The target is a bacterial protein containing a DUF4258 domain, and the binder is an antibody Fv, with heavy chain HC and light chain LC. The site poses a mixed chemical problem. The target's first residues offer a greasy methionine and exposed backbone, basic side chains follow close behind, and acidic and hydrophobic patches lie alongside. A binder has to satisfy charge, backbone polarity and grease all at once. Structures and outcomes here are both computed: each verdict rests on a predicted interface, not on a measured affinity.

Target sequence: MARYKFTEYFEKEVLRKRPYIKKEWCIRVLDNPLRSEPQEGNRYRFWGQIEELEGRILRVVTLEDKVTIHNAFPDRGFKP

Starting binder, the first baseline: VH: QVQLQQPGTDLVKPGASVKLSCKASGYTFTTKFMHWVKQRPGQGLEWIGNIVNPNLPPNQNEKFKNKATLTVDKSSSTAYMHLSSLTSEDSAVYYCAIVYGEDEYWGQGTTLTVSS VL: DIVMTQSQKFMSTSVGDRVSVTCKASQNVGTDSAWYQQKPGQSPKALIYSASKRTSGVPDRFTGSGSGTDFTLTISDVQSEDLTEYFCEQNYNLTNTFGGGTKLEIK

Modelled complex:
Amino acid sequence: MARYKFTEYFEKEVLRKRPYIKKEWCIRVLDNPLRSEPQEGNRYRFWGQIEELEGRILRVVTLEDKVTIHNAFPDRGFKP
Amino acid sequence: QVQLQQPGTDLVKPGASVKLSCKASGYTFTTKFMHWVKQRPGQGLEWIGNIVNPNLPPNQNEKFKNKATLTVDKSSSTAYMHLSSLTSEDSAVYYCAIVYGEDEYWGQGTTLTVSS
Amino acid sequence: DIVMTQSQKFMSTSVGDRVSVTCKASQNVGTDSAWYQQKPGQSPKALIYSASKRTSGVPDRFTGSGSGTDFTLTISDVQSEDLTEYFCEQNYNLTNTFGGGTKLEIK
């Protein structure tokens, strides 16, 4: 069965731009998000709090399958 | 410990519908991969679909899009599969399964018999 | 749909042997492949995920290899409990598909 996985863009660009982001944080967000919803381009977005980032909210974006992680970044604009 | 509980058997008539259940315990049932798999007697495994997040649409095998409807009930920690317009081709063992961490946990399966 | 083909439905082996079960994908699936063991009357058990990684508690006599279209499950030092059925699986995209199965039998 599918496991969480990461796009080439995530590996090559997202982690290069934001080297402090850990893959395990993205998996934690997907496992138990504060909120989840569709977004444009047949993608899905998820939010979760990351204690290692001083409790900041991480937005994680997946492809259509909801398990292939494409993007992640701190989201200062997150509203519960 | 993670466990998935399924009824052992169900007997139904052709043309009817059935709702198969899969009750989860031993983990937080919110956003886990709940998969459904069909196995006809003496045959291989056939993936029906999954629910990754209860608030989002399921991913489904095209073959089953008009046969099976996948849902979850968070309050009871139970996943459901509704099978419609039953025929003898639907007689099979139906498994639920989750991916949790690096491991997979499977129910014992429900043996569905469609017979007059 | 991505078809997973296990060309051998049956394979004969003996306890202590080394045996390889093969699987071919109809298109490139990268390393998004798994192997399952199923004993009669039991649920499938995941042995290998991501083409080559063992799930918890799986003995190291089970080895997964391959990428792209060609995948192999190798069992070294076959034990009597290994004489059962094995399924490959792809999980590359929105859907998952299983191979038709390979049953290991005593020679």

Residues are numbered sequentially along each chain, not by an antibody scheme. In the starting model, HC Glu104 and LC Glu89 hold the backbone of the target's Met1, and HC Glu104 also pairs with the target's Arg3. LC Asp32 forms a salt bridge with the target's Lys5, while HC Phe33 and HC Leu56 supply hydrophobic packing. Each variant below is compared with the baseline of its moment.

Q: Can HC T31I together with LC N91Y be regarded as beneficial for engagement of the target?

A: No, the pair is predicted to be inconsequential, and the baseline stays. In CDR-H1, HC Thr31 hydrogen-bonds to the backbone of the target's Asp31; Ile31 cannot, and makes no steady contact. In CDR-L3, Tyr91 still packs on the target's Met1 and Ala2 and adds Arg3, but the backbone hydrogen bond from LC residue 91 to Lys5 disappears. The modelled pose shifts, and HC His35 gains contact with Ala2, which may offset the losses.

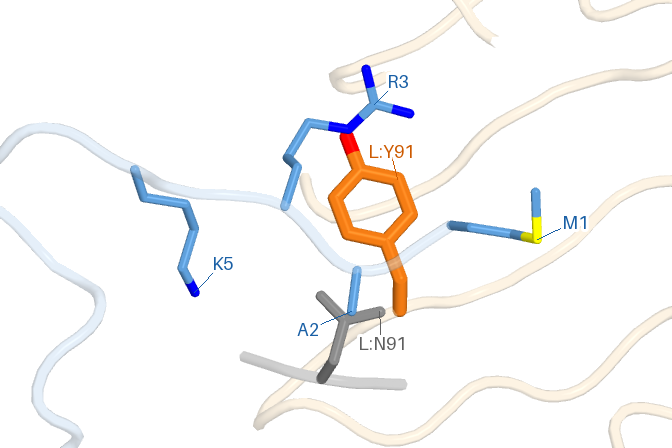
LC N91Y, with the old side chain in gray, the new one in orange and the target's Met1, Ala2, Arg3 and Lys5 in blue. These views use one predicted model apiece and draw its polar contacts as dashes; the description keeps to bonds found in a majority of the models.

Q: Is it true, as my colleague thinks, that the LC D32W, Y92Q variant binds the target more poorly than the baseline? I would value your opinion.

A: Yes, your colleague is right: binding is predicted to be much poorer, so neither mutation is kept. LC Asp32, in CDR-L1, loses its salt bridge with the target's Lys5, and Trp32 packs instead on Lys23, Glu24 and Ile27. LC Tyr92, in CDR-L3, gives a backbone hydrogen bond to Lys5 that Gln92 does not keep. Losing both holds on a charged lysine probably hurts, though the pair cannot be separated.

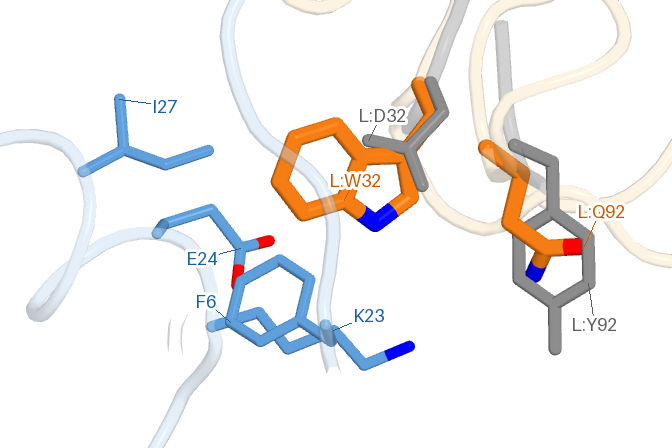
LC D32W and Y92Q near the target's Phe6, Lys23, Glu24 and Ile27, with the old binder laid onto the new pose.

Q: If the HC N59R, D103Q variant were made, would it lose grip on the target?

A: No, its grip is predicted to stay the same, and the baseline is unchanged. HC Asn59, in CDR-H2, hydrogen-bonds to the target's Lys66 and to the backbone of Asp65; Arg59 makes no steady contact. HC Asp103, in CDR-H3, only sits near the target's Arg3, and Gln103 touches nothing. The pose moves, giving HC His35 a hold on Ala2 and HC Asn53 a hydrogen bond to Tyr4, which perhaps compensates.

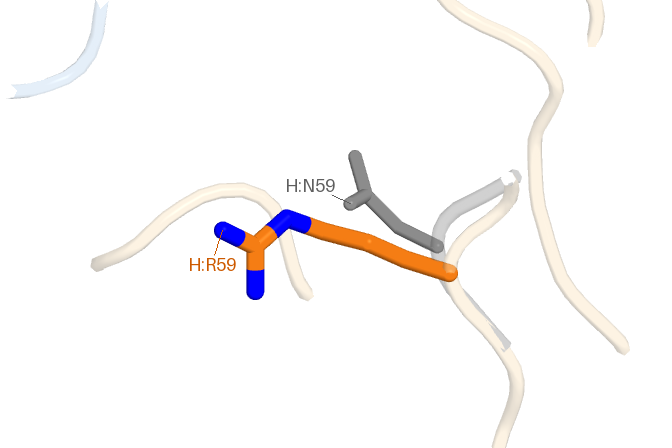
HC N59R, with the old binder laid onto the new pose and no target residue close enough to be drawn.

Q: Rate HC E102D together with LC N91Y as positive, negative, or null for affinity.

A: Negative, most likely; the prediction is worse and the baseline stands. In CDR-H3, HC Glu102 makes a backbone hydrogen bond to the target's Arg3, while Asp102 merely comes near it. LC Tyr91 keeps packing on Met1 and Ala2 but, as before, loses the backbone hydrogen bond to Lys5. The same tyrosine was neutral beside HC T31I, so E102D may be the weaker partner, but no variant isolates it.

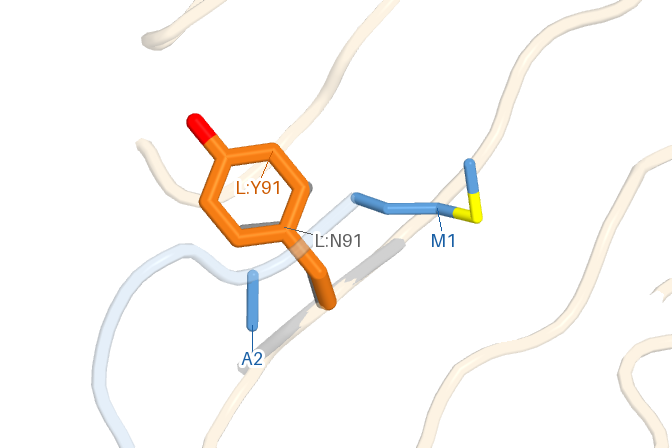
LC N91Y beside the target's Met1 and Ala2, with the old binder laid onto the new pose.

Q: Does HC G101I strengthen how the binder holds onto the target?

A: Yes, it is predicted to strengthen binding, and Ile101 joins the baseline. HC Gly101, in CDR-H3, has no side chain and only comes near the target's Arg3. Ile101 packs on Lys23, plausibly because it offers hydrophobic surface where glycine has none. The pose also shifts: HC His35 gains Ala2 and LC Glu89 now packs on Met1, while HC Val52 gives up Lys66 and Val67.

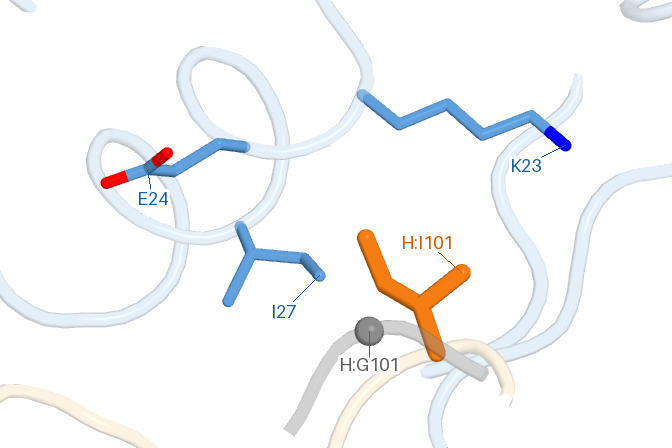
HC G101I near the target's Lys23, Glu24 and Ile27, with the old binder laid onto the new pose.

Q: Can HC Y100R be regarded as beneficial for engagement of the target?

A: No, it is predicted to be inconsequential, and Tyr100 stays. This CDR-H3 tyrosine lies only near the target's Glu24. Arg100 makes a backbone hydrogen bond to Arg3, and neighboring HC Ile101 reaches Phe6, but HC Glu104 loses its hydrogen bond to the backbone of Met1. Gains and losses may roughly cancel.

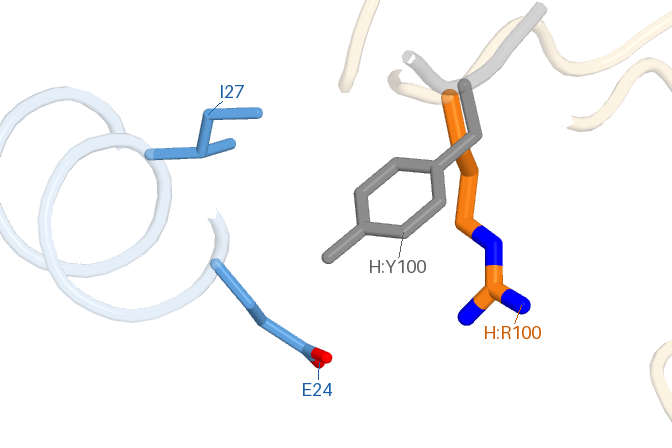
HC Y100R near the target's Glu24 and Ile27.

Q: Is it true, as my colleague thinks, that the HC F33N, E104D variant binds the target more poorly than the baseline? I would value your opinion.

A: Yes, your colleague is right, and the predicted drop is large; both mutations are dropped. HC Phe33, in CDR-H1, packs on the target's Ala2, Arg3, Tyr4 and Val67, whereas Asn33 trades that packing for a hydrogen bond to the backbone of Ala2. HC Glu104, in CDR-H3, loses its salt bridge with Arg3 and its bond to the backbone of Met1 on becoming Asp. Which change costs more is not resolved here.

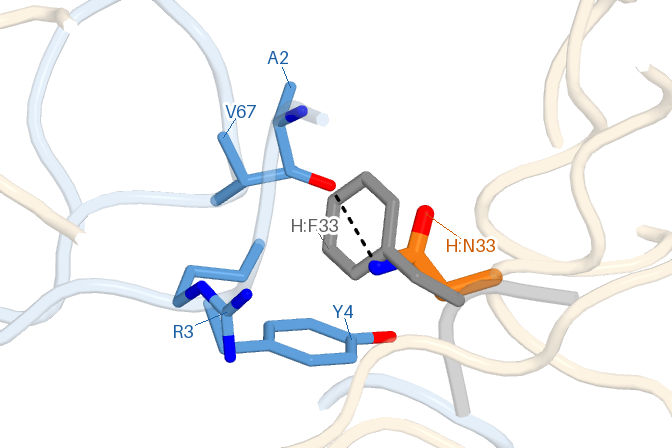
HC F33N beside the target's Ala2, Arg3, Tyr4 and Val67.

Q: If the HC N53K, L56F variant were made, would it lose grip on the target?

A: No, its grip is predicted to stay the same, and the baseline does not change. Both residues sit in CDR-H2. HC Asn53 only hovers near the target's Tyr4, Leu30 and Asp31; Lys53 packs on Asp31 and hydrogen-bonds to the backbone of Leu30, a sensible match of opposite charges. HC Leu56 packs on Lys66, and Phe56 loses that contact. One gain may balance one loss.

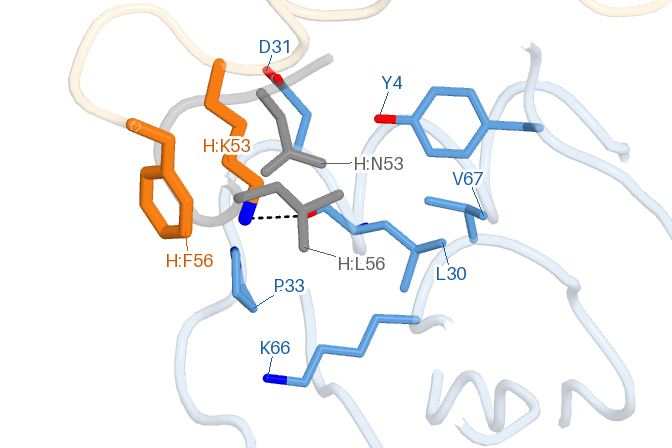
HC N53K and L56F around the target's Tyr4, Leu30, Asp31, Pro33, Lys66 and Val67.

Q: Rate HC E104D as positive, negative, or null for affinity.

A: Negative, most likely; binding is predicted to be worse, and Glu104 remains. Here the mutation stands alone. HC Glu104 hydrogen-bonds to the backbone of the target's Met1 and pairs with Arg3; Asp104 makes no steady contact. Aspartate carries the same charge on a shorter side chain, so lost reach is the likely reason.

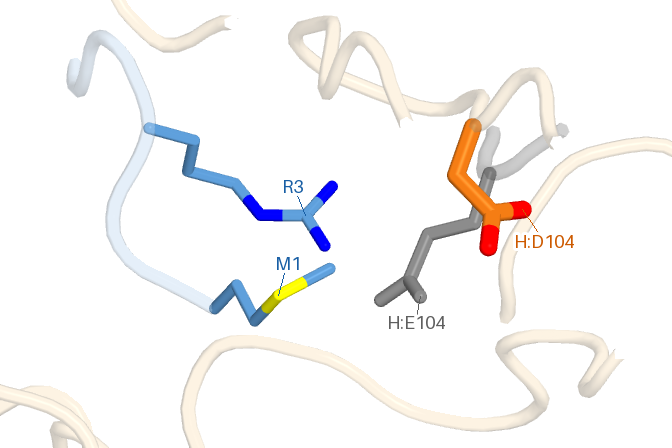
HC E104D beside the target's Met1 and Arg3.

Q: Does LC D32S together with LC E89L strengthen how the binder holds onto the target?

A: No, binding is predicted to get weaker, and the baseline holds. In CDR-L1, Ser32 is uncharged and sits near the target's Lys5 without the salt bridge that Asp32 makes. In CDR-L3, Leu89 still packs on Met1 but cannot replace Glu89's hydrogen bond to its backbone. LC Asn91 picks up a bond there, evidently not enough to compensate. The two losses cannot be weighed separately.

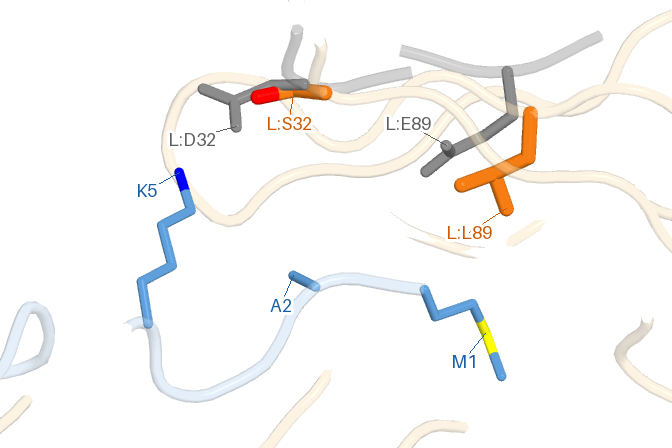
LC E89L and D32S near the target's Met1, Ala2 and Lys5.

Q: Can HC F33Y together with LC Y49Q be regarded as beneficial for engagement of the target?

A: No, the pair is predicted to be strongly detrimental and is not kept. HC Tyr33 packs only on the target's Val67, giving up the Ala2, Arg3 and Tyr4 contacts of Phe33. LC Tyr49, a framework residue, packs on Arg3, and Gln49 touches nothing. Loss of aromatic packing around Arg3 may contribute, but the shares are unknown.

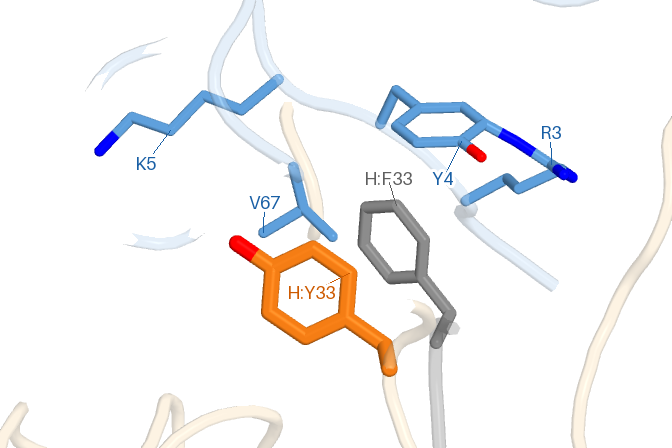
HC F33Y near the target's Arg3, Tyr4, Lys5 and Val67, with the old binder laid onto the new pose.

Q: Is it true, as my colleague thinks, that the HC T31N, I101K variant binds the target more poorly than the baseline? I would value your opinion.

A: Yes, your colleague is right; binding is predicted to be far poorer, and both mutations are left out. HC Thr31 lies near the target's Asp31, while Asn31 packs on Lys66. HC Ile101 packs on Lys23, but Lys101 leaves it for a backbone hydrogen bond to Arg3. The pose shifts, breaking the salt bridges of HC Glu104 with Arg3 and LC Asp32 with Lys5. Adding positive charge beside a basic patch is a plausible culprit, though T31N came along too.

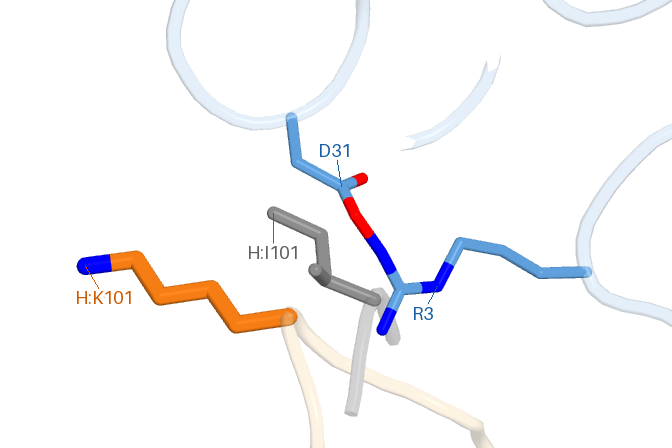
HC I101K near the target's Arg3 and Asp31, with the old binder laid onto the new pose.

Q: If the HC F33N, I101L variant were made, would it lose grip on the target?

A: No, its grip is predicted to stay the same, so Phe33 and Ile101 remain. Asn33 again swaps packing for a hydrogen bond to the backbone of the target's Ala2. Leu101 packs on Phe6, Lys23, Glu24 and Ile27 and adds a backbone hydrogen bond to Arg3. That looks richer than Ile101's contact with Lys23 alone, yet no gain is predicted, and the contacts do not say why.

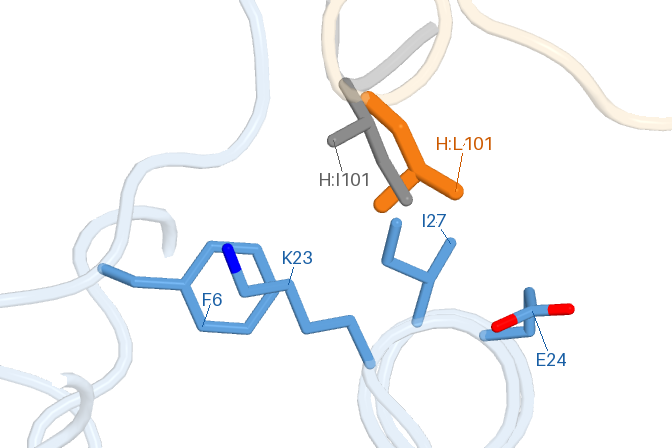
HC I101L among the target's Phe6, Lys23, Glu24 and Ile27.

Q: Rate LC S33A as positive, negative, or null for affinity.

A: Null, most likely, and Ser33 stays in the baseline. This CDR-L1 residue makes no steady contact with the target, either as serine or as alanine. Removing a small hydroxyl that touches nothing would be expected to matter little.

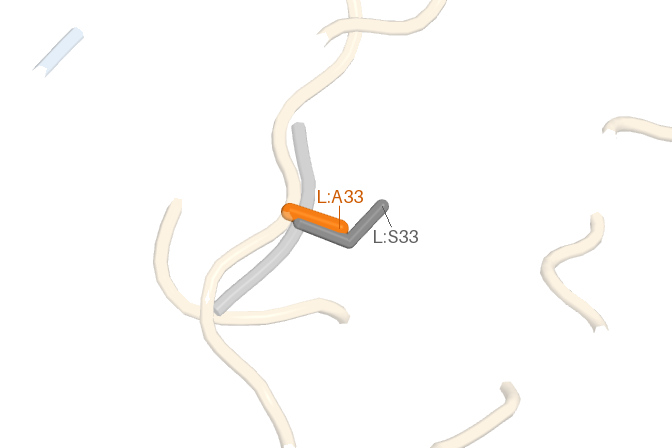
LC S33A, with no target residue close enough to be drawn.

Q: Does LC E89F strengthen how the binder holds onto the target?

A: No, binding is predicted to get much weaker, and Glu89 is retained. Phe89 still packs on the target's Met1 but loses the hydrogen bond to its backbone, and LC Asn96 also stops packing there. Since this mutation is alone, the cost belongs to it: grease seems unable to stand in for the polar, charged glutamate.

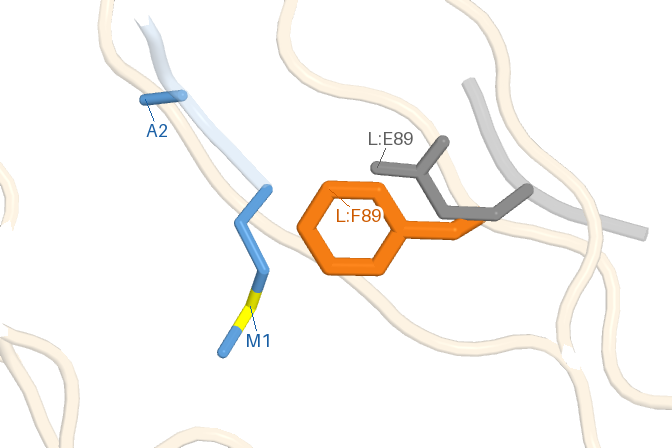
LC E89F beside the target's Met1 and Ala2.

Q: Can LC D32N together with LC N91Y be regarded as beneficial for engagement of the target?

A: Yes, the pair is predicted to be beneficial, and both mutations enter the baseline beside HC Ile101. Asn32 gives up the salt bridge with the target's Lys5 but still packs on it. Tyr91 packs on Met1, Ala2, Arg3 and Lys5, with a backbone hydrogen bond to Lys5. In the earlier variants Tyr91 did not touch Lys5, so this fuller contact may matter. Neither mutation can claim the gain alone.

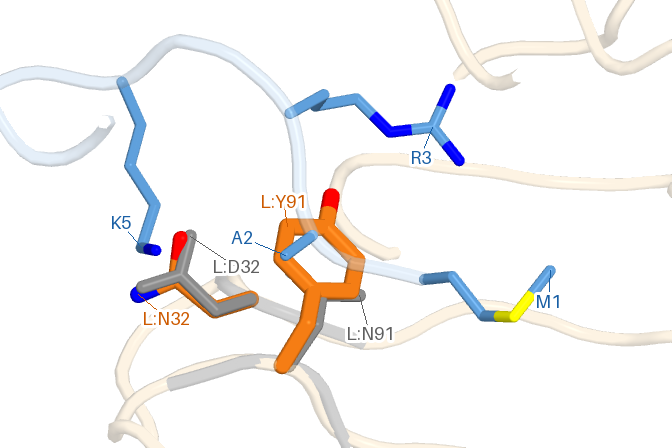
LC N91Y and D32N near the target's Met1, Ala2, Arg3 and Lys5, with the old binder laid onto the new pose.

Q: Is it true, as my colleague thinks, that the HC F33N, LC L94I variant binds the target more poorly than the baseline? I would value your opinion.

A: No, it is predicted to bind more strongly, and both mutations are carried forward. Asn33 gives up Phe33's packing on the target's Arg3, Tyr4 and Val67 for a hydrogen bond to the backbone of Ala2. In CDR-L3, Ile94 packs on Glu64 and Asp65 just as Leu94 does. HC Glu104 regains its bond to the backbone of Met1, which may help, but the credit remains shared.

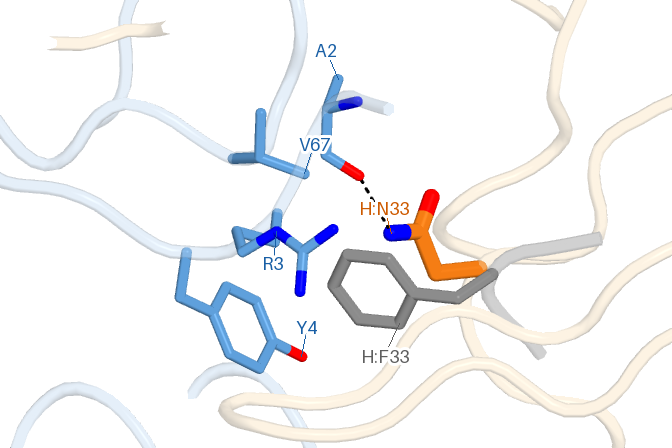
HC F33N beside the target's Ala2, Arg3, Tyr4 and Val67.

The best design overall is this last one, carrying HC F33N and G101I with LC D32N, N91Y and L94I. It is predicted to bind far better than the starting binder.

Final binder: VH: QVQLQQPGTDLVKPGASVKLSCKASGYTFTTKNMHWVKQRPGQGLEWIGNIVNPNLPPNQNEKFKNKATLTVDKSSSTAYMHLSSLTSEDSAVYYCAIVYIEDEYWGQGTTLTVSS VL: DIVMTQSQKFMSTSVGDRVSVTCKASQNVGTNSAWYQQKPGQSPKALIYSASKRTSGVPDRFTGSGSGTDFTLTISDVQSEDLTEYFCEQYYNITNTFGGGTKLEIK

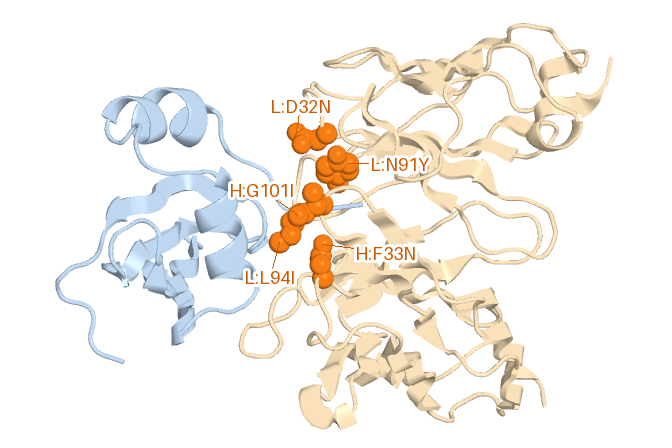
The whole final complex, with the target in pale blue, the binder in pale orange and the side chains that differ from the start as orange spheres.

What does this target want from a binder? Above all, the predictions favor a glutamate at HC 104 and another at LC 89, gripping the backbone of the target's Met1, with HC Glu104 also pairing with Arg3. Shortening the first to aspartate or replacing the second with phenylalanine is predicted to cost binding even as a lone mutation. At HC 101 they favor a hydrophobic side chain: isoleucine beats glycine on its own, leucine is neutral alongside F33N, and lysine appears only in a poor pair.

Around the target's Lys5, asparagine at LC 32 with tyrosine at LC 91 is favored as a pair. That tyrosine brought no gain in earlier pairings, and tryptophan or serine at LC 32 appears only in losing ones. Asparagine at HC 33 depends on its company: poor with E104D, neutral with I101L, favorable with L94I. HC Tyr100 and LC Ser33 tolerate the single changes tried, and the CDR-H2 pairs are neutral too, even where contacts vanish. So a lost contact is not always a lost grip. The clearest things to avoid are a shortened HC Glu104 and a greasy substitute for LC Glu89; added positive charge at HC 101 is a more tentative warning.